# Reading a Binding Site One Substitution at a Time

A single proline gives this site its character. It sits in a loop on the target, just ahead of a helix, and in the starting design three neighbouring binder side chains rest against it. Around it lie two kinds of surface: greasy patches of alanine, valine and leucine, and a scatter of acidic residues.

The target is a DUF1801 domain-containing protein from Actinomycetes, and the binder is a 71-residue minibinder that meets it with two helices. Nothing here has been tested at the bench: the structures and the effects on binding are all model predictions.

Target sequence: MPADGGAKGCPDIRGEEVHPLAHEVAAAFDAVTDPVREVLLAVREAVFATAAELPETGGVREYLAWGQPAYRPRRDGVGVAVRLGEQAGTPAMFVHCRTTLISDFRSMAGHLEFEGRRAVLFDPVRPLPLTELAAMIERALTYHHRQAPVGGPRENTGRHR

Starting binder sequence: QNPPSEESKEKRRKKKIKNYKKQLAAFKKELKEYKKKMKNSGDYKEYLLAYKVTKILYKIFKRKLKRALAQ

Folding the sequences together gives this model.
């Protein structure tokens, strides 16, 4: 029988998220409390929105890393992943501790809380700091382009090393 | 027997509405500031990125608020 239009009791899947969630990633977001989840989902949307403005990334790939939703540039050699989760019950965006990213973020967003060299923390009762968040995501997703050798006369390129 | 889930659901709904309204007010204020700064600043690229990201999140939170109010 051809499908009937209109009146069926189809599941009402409303697209609240701009980008669909794979099942295993959705489960990771479901594993946290509502206040934490709302922050992490908003940060997720900021990741996709920021990447859309960074054509060198080719977009982002969403996956799980250590059970956390993770986002990396689709193109190799452009940047590093961010991961979303909680630090002691607080929503957090994680980066690898061997990068300089948290140091950069502290200088860009001095009023935010950070954990060691691996996390920025978000207060779920305060508005998301989107100016700083977009800049932090840009830094991570383009990390290797920003870490490329510094040009200019005083730094000498190539010849003596 | 009093199922705690009904009272808890209403508390969670009201808390979400309060949060969405707060986020939307902040986003709206920031969008106005980004426009000013882009006209008057050499930091055009940074504010353009923030503007575009904030517009998207504004639309998302408006939809979230609308759905929460309709429940």
């Amino acid at each position: 029988m051809p499908a009937d239009g209109g009146a069926k009791g189809c599941p009402d899947i409303r697209g609240e998220e701009v980008h669909p969630l794979a099942h295993e990633v959705a489960a990771a977001f479901d594993a946290v409390t509502d206040p934490v989840r709302e922050v992490l989902l908003a940060v997720r949307e900021a990741v996709f929105a920021t990447a859309a403005e960074l054509p060198e990334t080719g977009g982002v790939r969403e996956y799980l890393a250590w059970g956390q939703p993770a986002y990396r540039p689709r193109r190799d050699g452009v940047g590093v992943a961010v991961r979303l989760g909680e630090q002691a019950g607080t929503p957090a965006m994680f980066v690898h501790c061997r990068t300089t990213l948290i140091s950069d973020f502290r200088s860009m967003a001095g009023h935010l809380e950070f954990e060691g060299r691996r996390a920025v923390l978000f207060d779920p009762v305060r508005p998301l700091p989107l100016t700083e968040l977009a800049a932090m995501i840009e830094r991570a997703l383009t990390y290797h382009h920003r870490q490329a050798p510094v040009g200019g006369p005083r730094e000498n390129t190539g010849r003596h090393r | 027997q009093n199922p705690p889930s009904e009272e808890s659901k209403e508390k969670r709904r009201k808390k979400k509405i309060k949060n969405y309204k707060k986020q939307l007010a902040a986003f709206k204020k920031e969008l106005k500031e980004y426009k000013k700064k882009m006209k008057n600043s050499g930091d055009y690229k940074e504010y353009l990125l923030a503007y575009k990201v904030t517009k998207i999140l504004y639309k998302i939170f408006k939809r979230k608020l609308k759905r929460a109010l309709a429940q």

The proline is target Pro127. Each mutant below is compared with the best design so far, which at first is the starting design. Try to answer each question before reading on.

## The edge beside Glu53

Lys52 lies on the binder's second helix. Could K52T give the binder a tighter hold on the target? No, the predicted hold is far looser, so the starting design stays in place. Lys52 rests against target Glu53 and forms a salt bridge with it. Thr52 still touches Glu53, but the salt bridge is gone, and so is the one between the binder's Arg12 and target Asp34. Threonine is short and uncharged, which probably makes it a poor stand-in for lysine here.

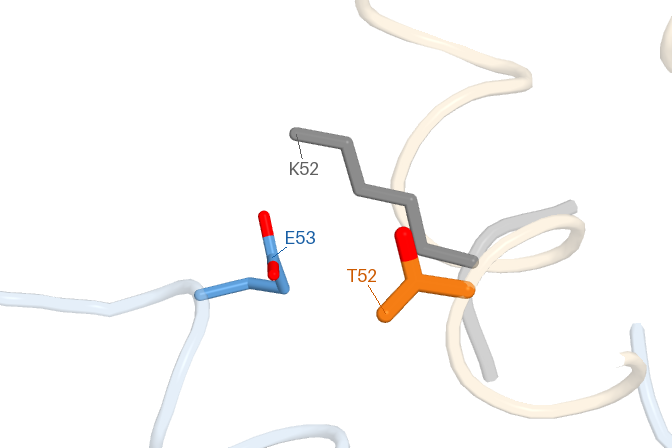
K52T beside target Glu53, with the old side chain in gray, the new one in orange and the target's residues in blue. Each close-up shows one of several predicted models, with close polar atoms joined by dashes; the discussion ignores those that don't recur across predictions.

## The first helix over Asp34 and Glu38

Now move to the binder's first helix. Does binding rise after K15Y? Yes, it is predicted to rise plainly, and this mutant becomes the best design so far. Lys15 has no steady contact with the target, whereas Tyr15 lies against target Asp34, Pro35 and Glu38. There is a cost nearby, as the binder's Tyr20 loses its contacts with Glu38 and Gln23 loses a hydrogen bond to the backbone of Arg126. The likely gain is a broad aromatic ring where a lysine was idle.

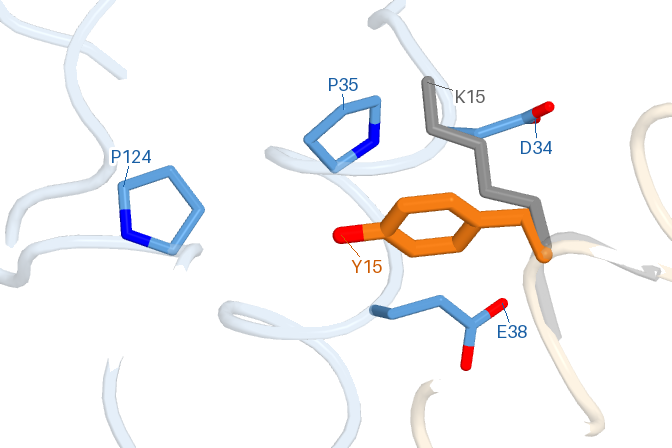
K15Y near target Asp34, Pro35, Glu38 and Pro124, with the old binder laid onto the new pose.

## The greasy seam of the second helix

Two positions on the second helix change together next. Would you keep the L57R, K64W variant or drop it? Drop it; predicted binding suffers badly, and the K15Y design remains the best so far. Leu57 nestles against target Glu45, Ala46 and Leu130, while Lys64 makes a salt bridge with target Glu17. The model cannot place the mutant reliably, so its new contacts can't be read. A charged arginine probably suits the greasy seam poorly, but this pair alone cannot show which substitution does the harm.

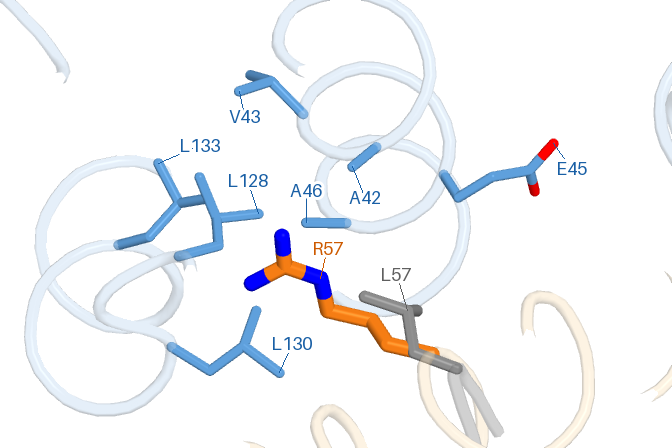
L57R near target Ala42, Val43, Glu45, Ala46, Leu128, Leu130 and Leu133, with the variant laid onto the earlier design's pose.

## The proline loop and its charged neighbours

Briefly: Q23Y on the first helix together with K52M on the second, and binding? No real effect is predicted, and the best design so far is unchanged. Gln23 touches Pro127 and hydrogen-bonds to the backbone of target Leu128; Tyr23 instead leans on target Ala42 and Leu128. Met52 keeps its contact with Glu53 but gives up the salt bridge. Perhaps methionine's length preserves enough contact, though a benefit from Tyr23 could also be hiding a loss at position 52.

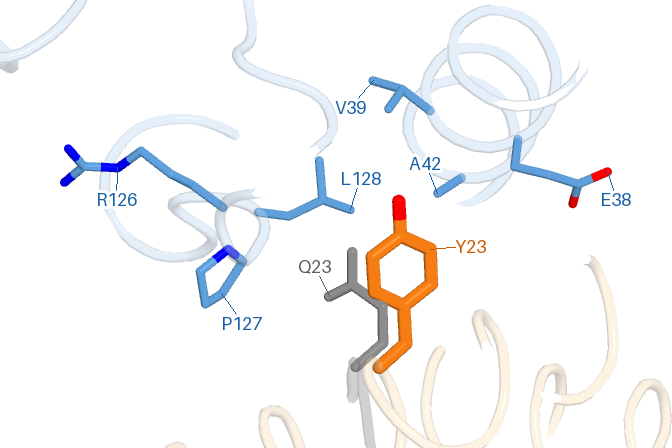
Q23Y near target Glu38, Val39, Ala42, Arg126, Pro127 and Leu128.

True or false: R12K with K22R, both on the first helix, would boost the binder's affinity for the target. False; predicted affinity stays about level, and the K15Y design stands. Lys12 keeps the salt bridge with Asp34 that Arg12 made, and like Arg12 it sits close to target Arg37, which carries the same charge. Lys22 hydrogen-bonds to the backbone of target Val125, and Arg22 reaches the backbone of both Pro124 and Val125. Both swaps conserve positive charge, which may be why so little changes.

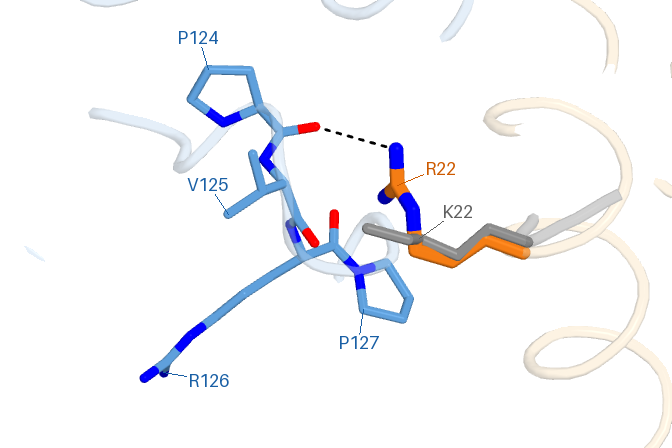
K22R near target Pro124, Val125, Arg126 and Pro127.

The first of those substitutions returns with a new partner. Could R12K and K16N give the binder a tighter hold on the target? No, the predicted hold is far looser, and the mutant is set aside. Lys12 again keeps its salt bridge with Asp34. Asn16, however, has no steady contact where Lys16 bridged to target Glu16. The whole pose also shifts, and Tyr15 moves off Asp34 and Glu38 toward Val125. Since R12K was tolerated alongside K22R, suspicion falls on K16N, whose neutral side chain cannot form that salt bridge, but no mutant tests it alone.

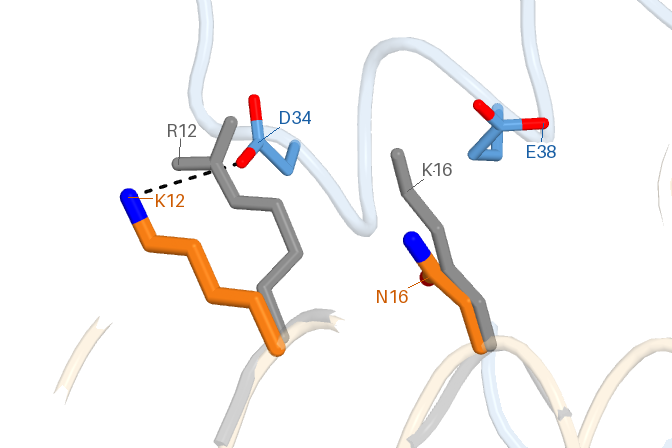
The R12K, K16N variant near target Asp34 and Glu38, with the old binder laid onto the new pose.

## Back to the greasy seam

Here is one half of an earlier pair, tested by itself. Does binding rise after L57R? No, it is predicted to fall a long way, and the best design so far is kept. Leu57's contacts with Glu45, Ala46 and Leu130 have no readable replacement, because the model again gives no pose worth trusting. What this mutant adds is isolation: L57R is damaging without any help from K64W. A long, charged side chain probably fits badly where leucine met Ala46 and Leu130.

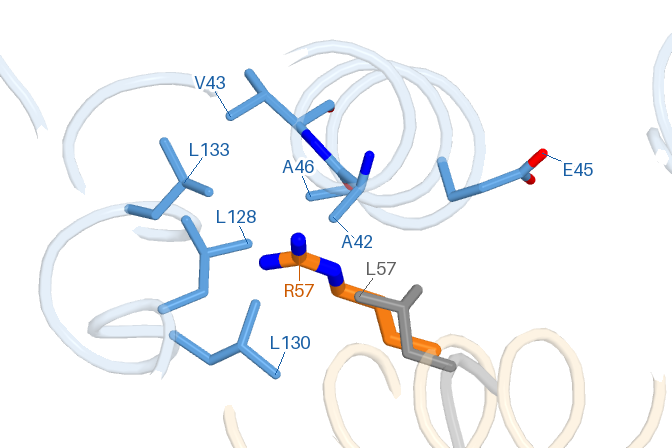
L57R alone near target Ala42, Val43, Glu45, Ala46, Leu128, Leu130 and Leu133, with the variant laid onto the earlier design's pose.

Stay on the same helix, one turn back. Would you keep the V53R, I56D variant or drop it? Drop it; predicted binding is far weaker. Val53 touches target Ala49, Thr50 and Ala134, and Ile56 touches Ala49. In the mutant the binder settles in a different place, where Arg53 meets target Trp66, Gly67 and Gln68 and Asp56 has no steady contact. Putting two charges on a greasy face likely undermines the original fit, though the two substitutions are never separated.

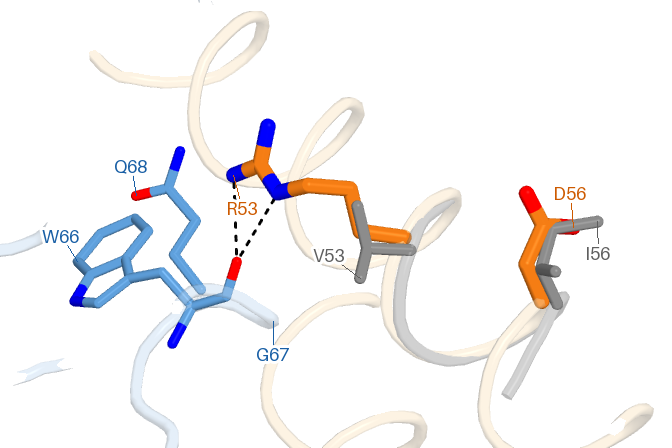
The V53R, I56D variant near target Trp66, Gly67 and Gln68, with the old binder laid onto the new pose.

## Around Glu38 and the loop

Briefly: Y20N, on the first helix, and binding? Almost no effect is predicted, so the K15Y design carries on. Tyr20 only grazes target Glu38, and Asn20 does the same. Small contacts shift elsewhere: the binder's Asn19 now touches Glu38, while Lys64 loses its salt bridge with Glu17. A side chain with so slight a role probably has little to lose.

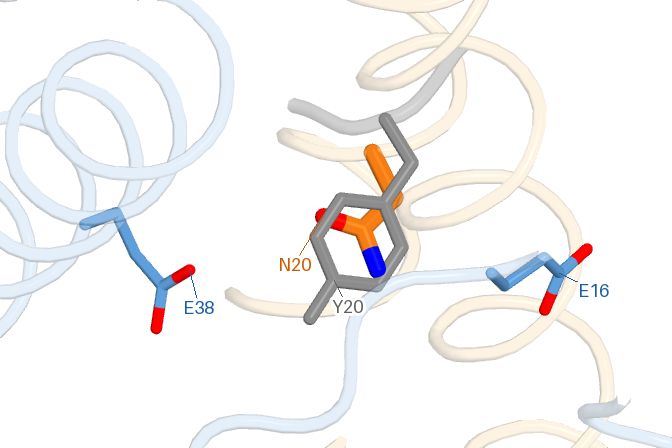
Y20N near target Glu16 and Glu38.

True or false: A26G would boost the binder's affinity for the target. False; predicted affinity stays about where it was, and the best design so far does not change. Ala26, on the first helix, rests on Pro127, and Gly26 has only a faint contact left there. Alanine's side chain is a single methyl group, so its removal may cost little. Nearby, Lys22 trades its hydrogen bond to the backbone of Val125 for one to the backbone of Pro124.

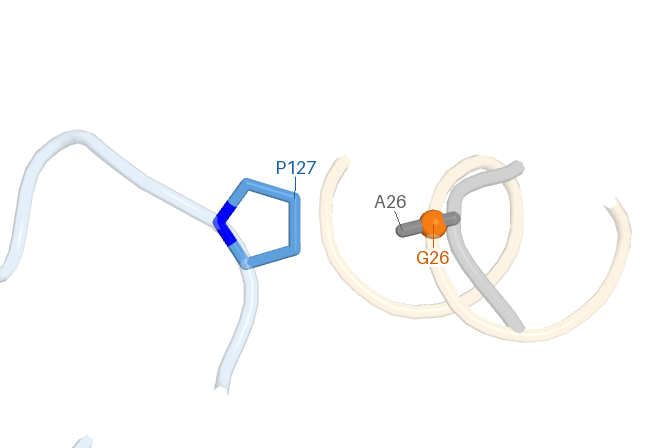
A26G beside target Pro127.

The next mutant changes both helices. Could N19F and R67D give the binder a tighter hold on the target? Yes, a plainly tighter hold is predicted, and both substitutions carry forward on top of K15Y. Asn19 hardly meets Glu38, whereas Phe19 spreads over target Glu38, Val39 and Ala42. Arg67 touches target Gly15 and Glu16, and Asp67 has no steady contact. The new greasy contact at position 19 is the likelier source of the gain, but the pair does not prove it.

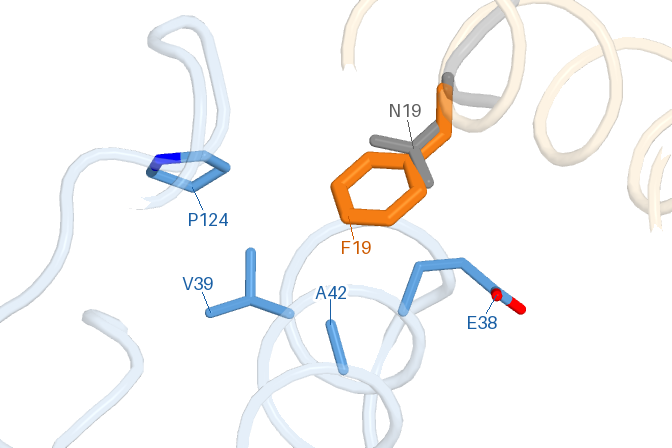
N19F near target Glu38, Val39, Ala42 and Pro124.

## The second helix from Glu53 to Ala42

Position 52 comes up again, now with the binder's tail. Does binding rise after K52R and Q71E? No, it is predicted to stay roughly flat, and the best design so far holds its place. Arg52 keeps both the contact and the salt bridge that Lys52 had with Glu53, as its matching charge would suggest. Gln71 only brushes Glu16, and Glu71 loses even that. Salt bridges from Lys16 to Glu16 and from Lys64 to Glu17 also vanish, without a clear predicted penalty.

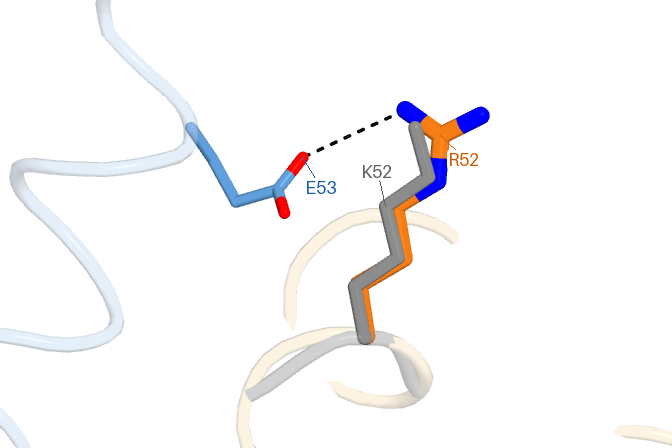
K52R beside target Glu53.

Would you keep the K52R, F61Y variant or drop it? Either way; predicted binding hardly shifts, so the best design so far is left as it is. Arg52 again preserves the salt bridge with Glu53. Farther along the helix, Phe61 lies against target Ala42, and Tyr61 does too, adding a hydrogen bond to that residue's backbone. Several small contacts disappear elsewhere, including the binder's Thr54 against Leu130, and they may offset the addition.

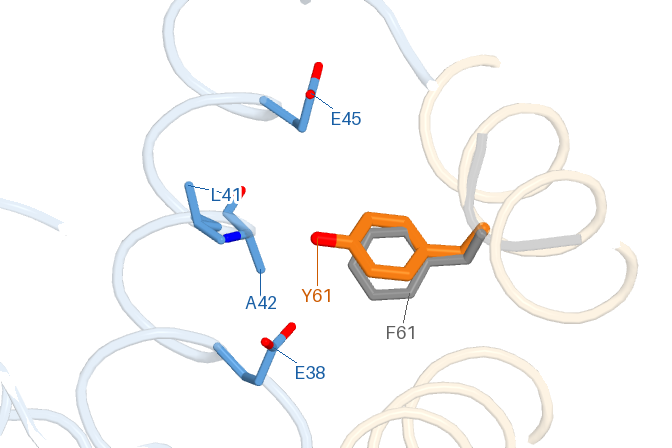
F61Y near target Glu38, Leu41, Ala42 and Glu45.

## Loop, helix and seam once more

Briefly: K22R, now on its own, and binding? No meaningful effect is predicted, and the best design so far stays. Lys22 hydrogen-bonds to the backbone of Val125; Arg22 adds the backbone of Pro124 and touches Val125 and Arg126. The extra contacts bring no visible benefit, perhaps because lysine already supplies what matters. The salt bridge between Lys16 and Glu16 is lost as well.

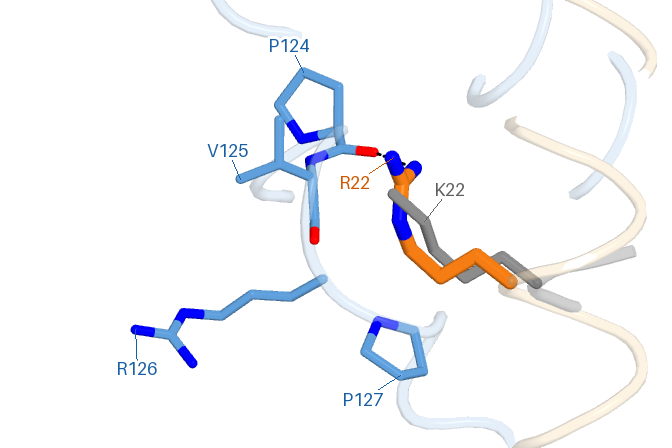
K22R alone near target Pro124, Val125, Arg126 and Pro127.

True or false: F19H would boost the binder's affinity for the target. False; predicted affinity drops sharply, and Phe19 is retained. Phe19 covers Glu38, Val39 and Ala42, but His19 keeps only Glu38. Histidine is aromatic too, yet smaller and more polar, which probably suits Val39 and Ala42 less well. Lys16 and Lys64 also lose their salt bridges in this mutant.

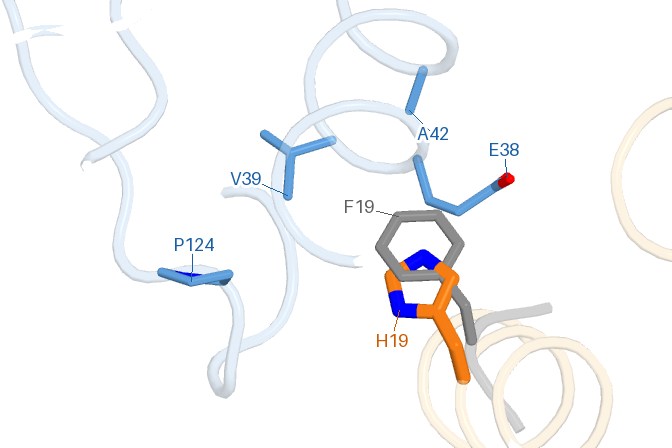
F19H near target Glu38, Val39, Ala42 and Pro124.

One more position on the second helix remains to be probed. Could L49K give the binder a tighter hold on the target? No, a plainly looser hold is predicted, and the mutant is not adopted. Leu49 touches target Thr50, Glu53, Ala134 and Glu138. Lys49 gains a salt bridge with Glu138 but gives up those contacts, and the binder's Ala50 and Val53 lose some of theirs. One new charge pair probably does not repay the lost greasy packing.

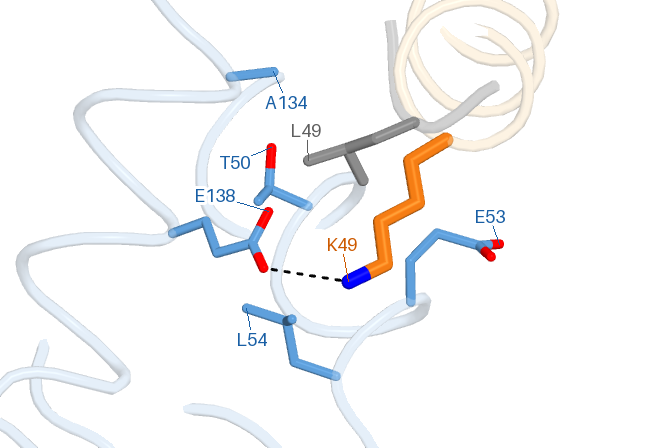
L49K near target Thr50, Glu53, Leu54, Ala134 and Glu138.

The overall best design is therefore the start plus K15Y, N19F and R67D, and it is predicted to bind far better than the start.

Final binder sequence: QNPPSEESKEKRRKYKIKFYKKQLAAFKKELKEYKKKMKNSGDYKEYLLAYKVTKILYKIFKRKLKDALAQ

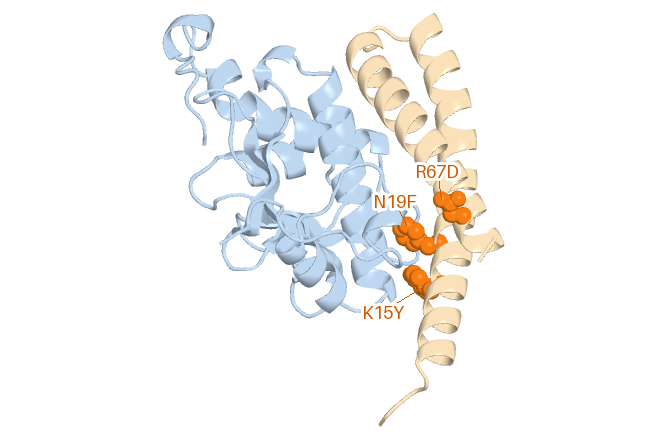
The whole final complex, with the target in pale blue, the binder in pale orange and the side chains that differ from the start as orange spheres.

## What this target wants from a binder

The predictions favor a greasy stripe along the binder's second helix. Leu49, Val53, Ile56 and Leu57 face target residues such as Ala46, Ala49, Thr50, Leu130 and Ala134, and they should stay nonpolar. Charge is costly at 57 and at 49 when tested alone, and at 53 and 56 when tested together.

On the first helix, the predictions favor aromatic side chains at two positions: tyrosine at 15, over Asp34, Pro35 and Glu38, and phenylalanine at 19, over Glu38, Val39 and Ala42. Histidine is a poor substitute at 19.

Around this core, positive charge suits the acidic rim. Arginine or lysine at 12 can pair with Asp34, and either at 52 can pair with Glu53. Threonine at 52 is best avoided; methionine is tolerated there, though only seen beside Q23Y. Lysine at 16 is the cautious choice, since K16N appears in a poor pair, yet its salt bridge comes and goes in mutants that hold level.

Positions 20, 22 and 26 tolerate the single changes tried, and 23 and 61 tolerate tyrosine in paired mutants, so they offer room to adjust other properties. The separate effects of K64W and R67D remain open.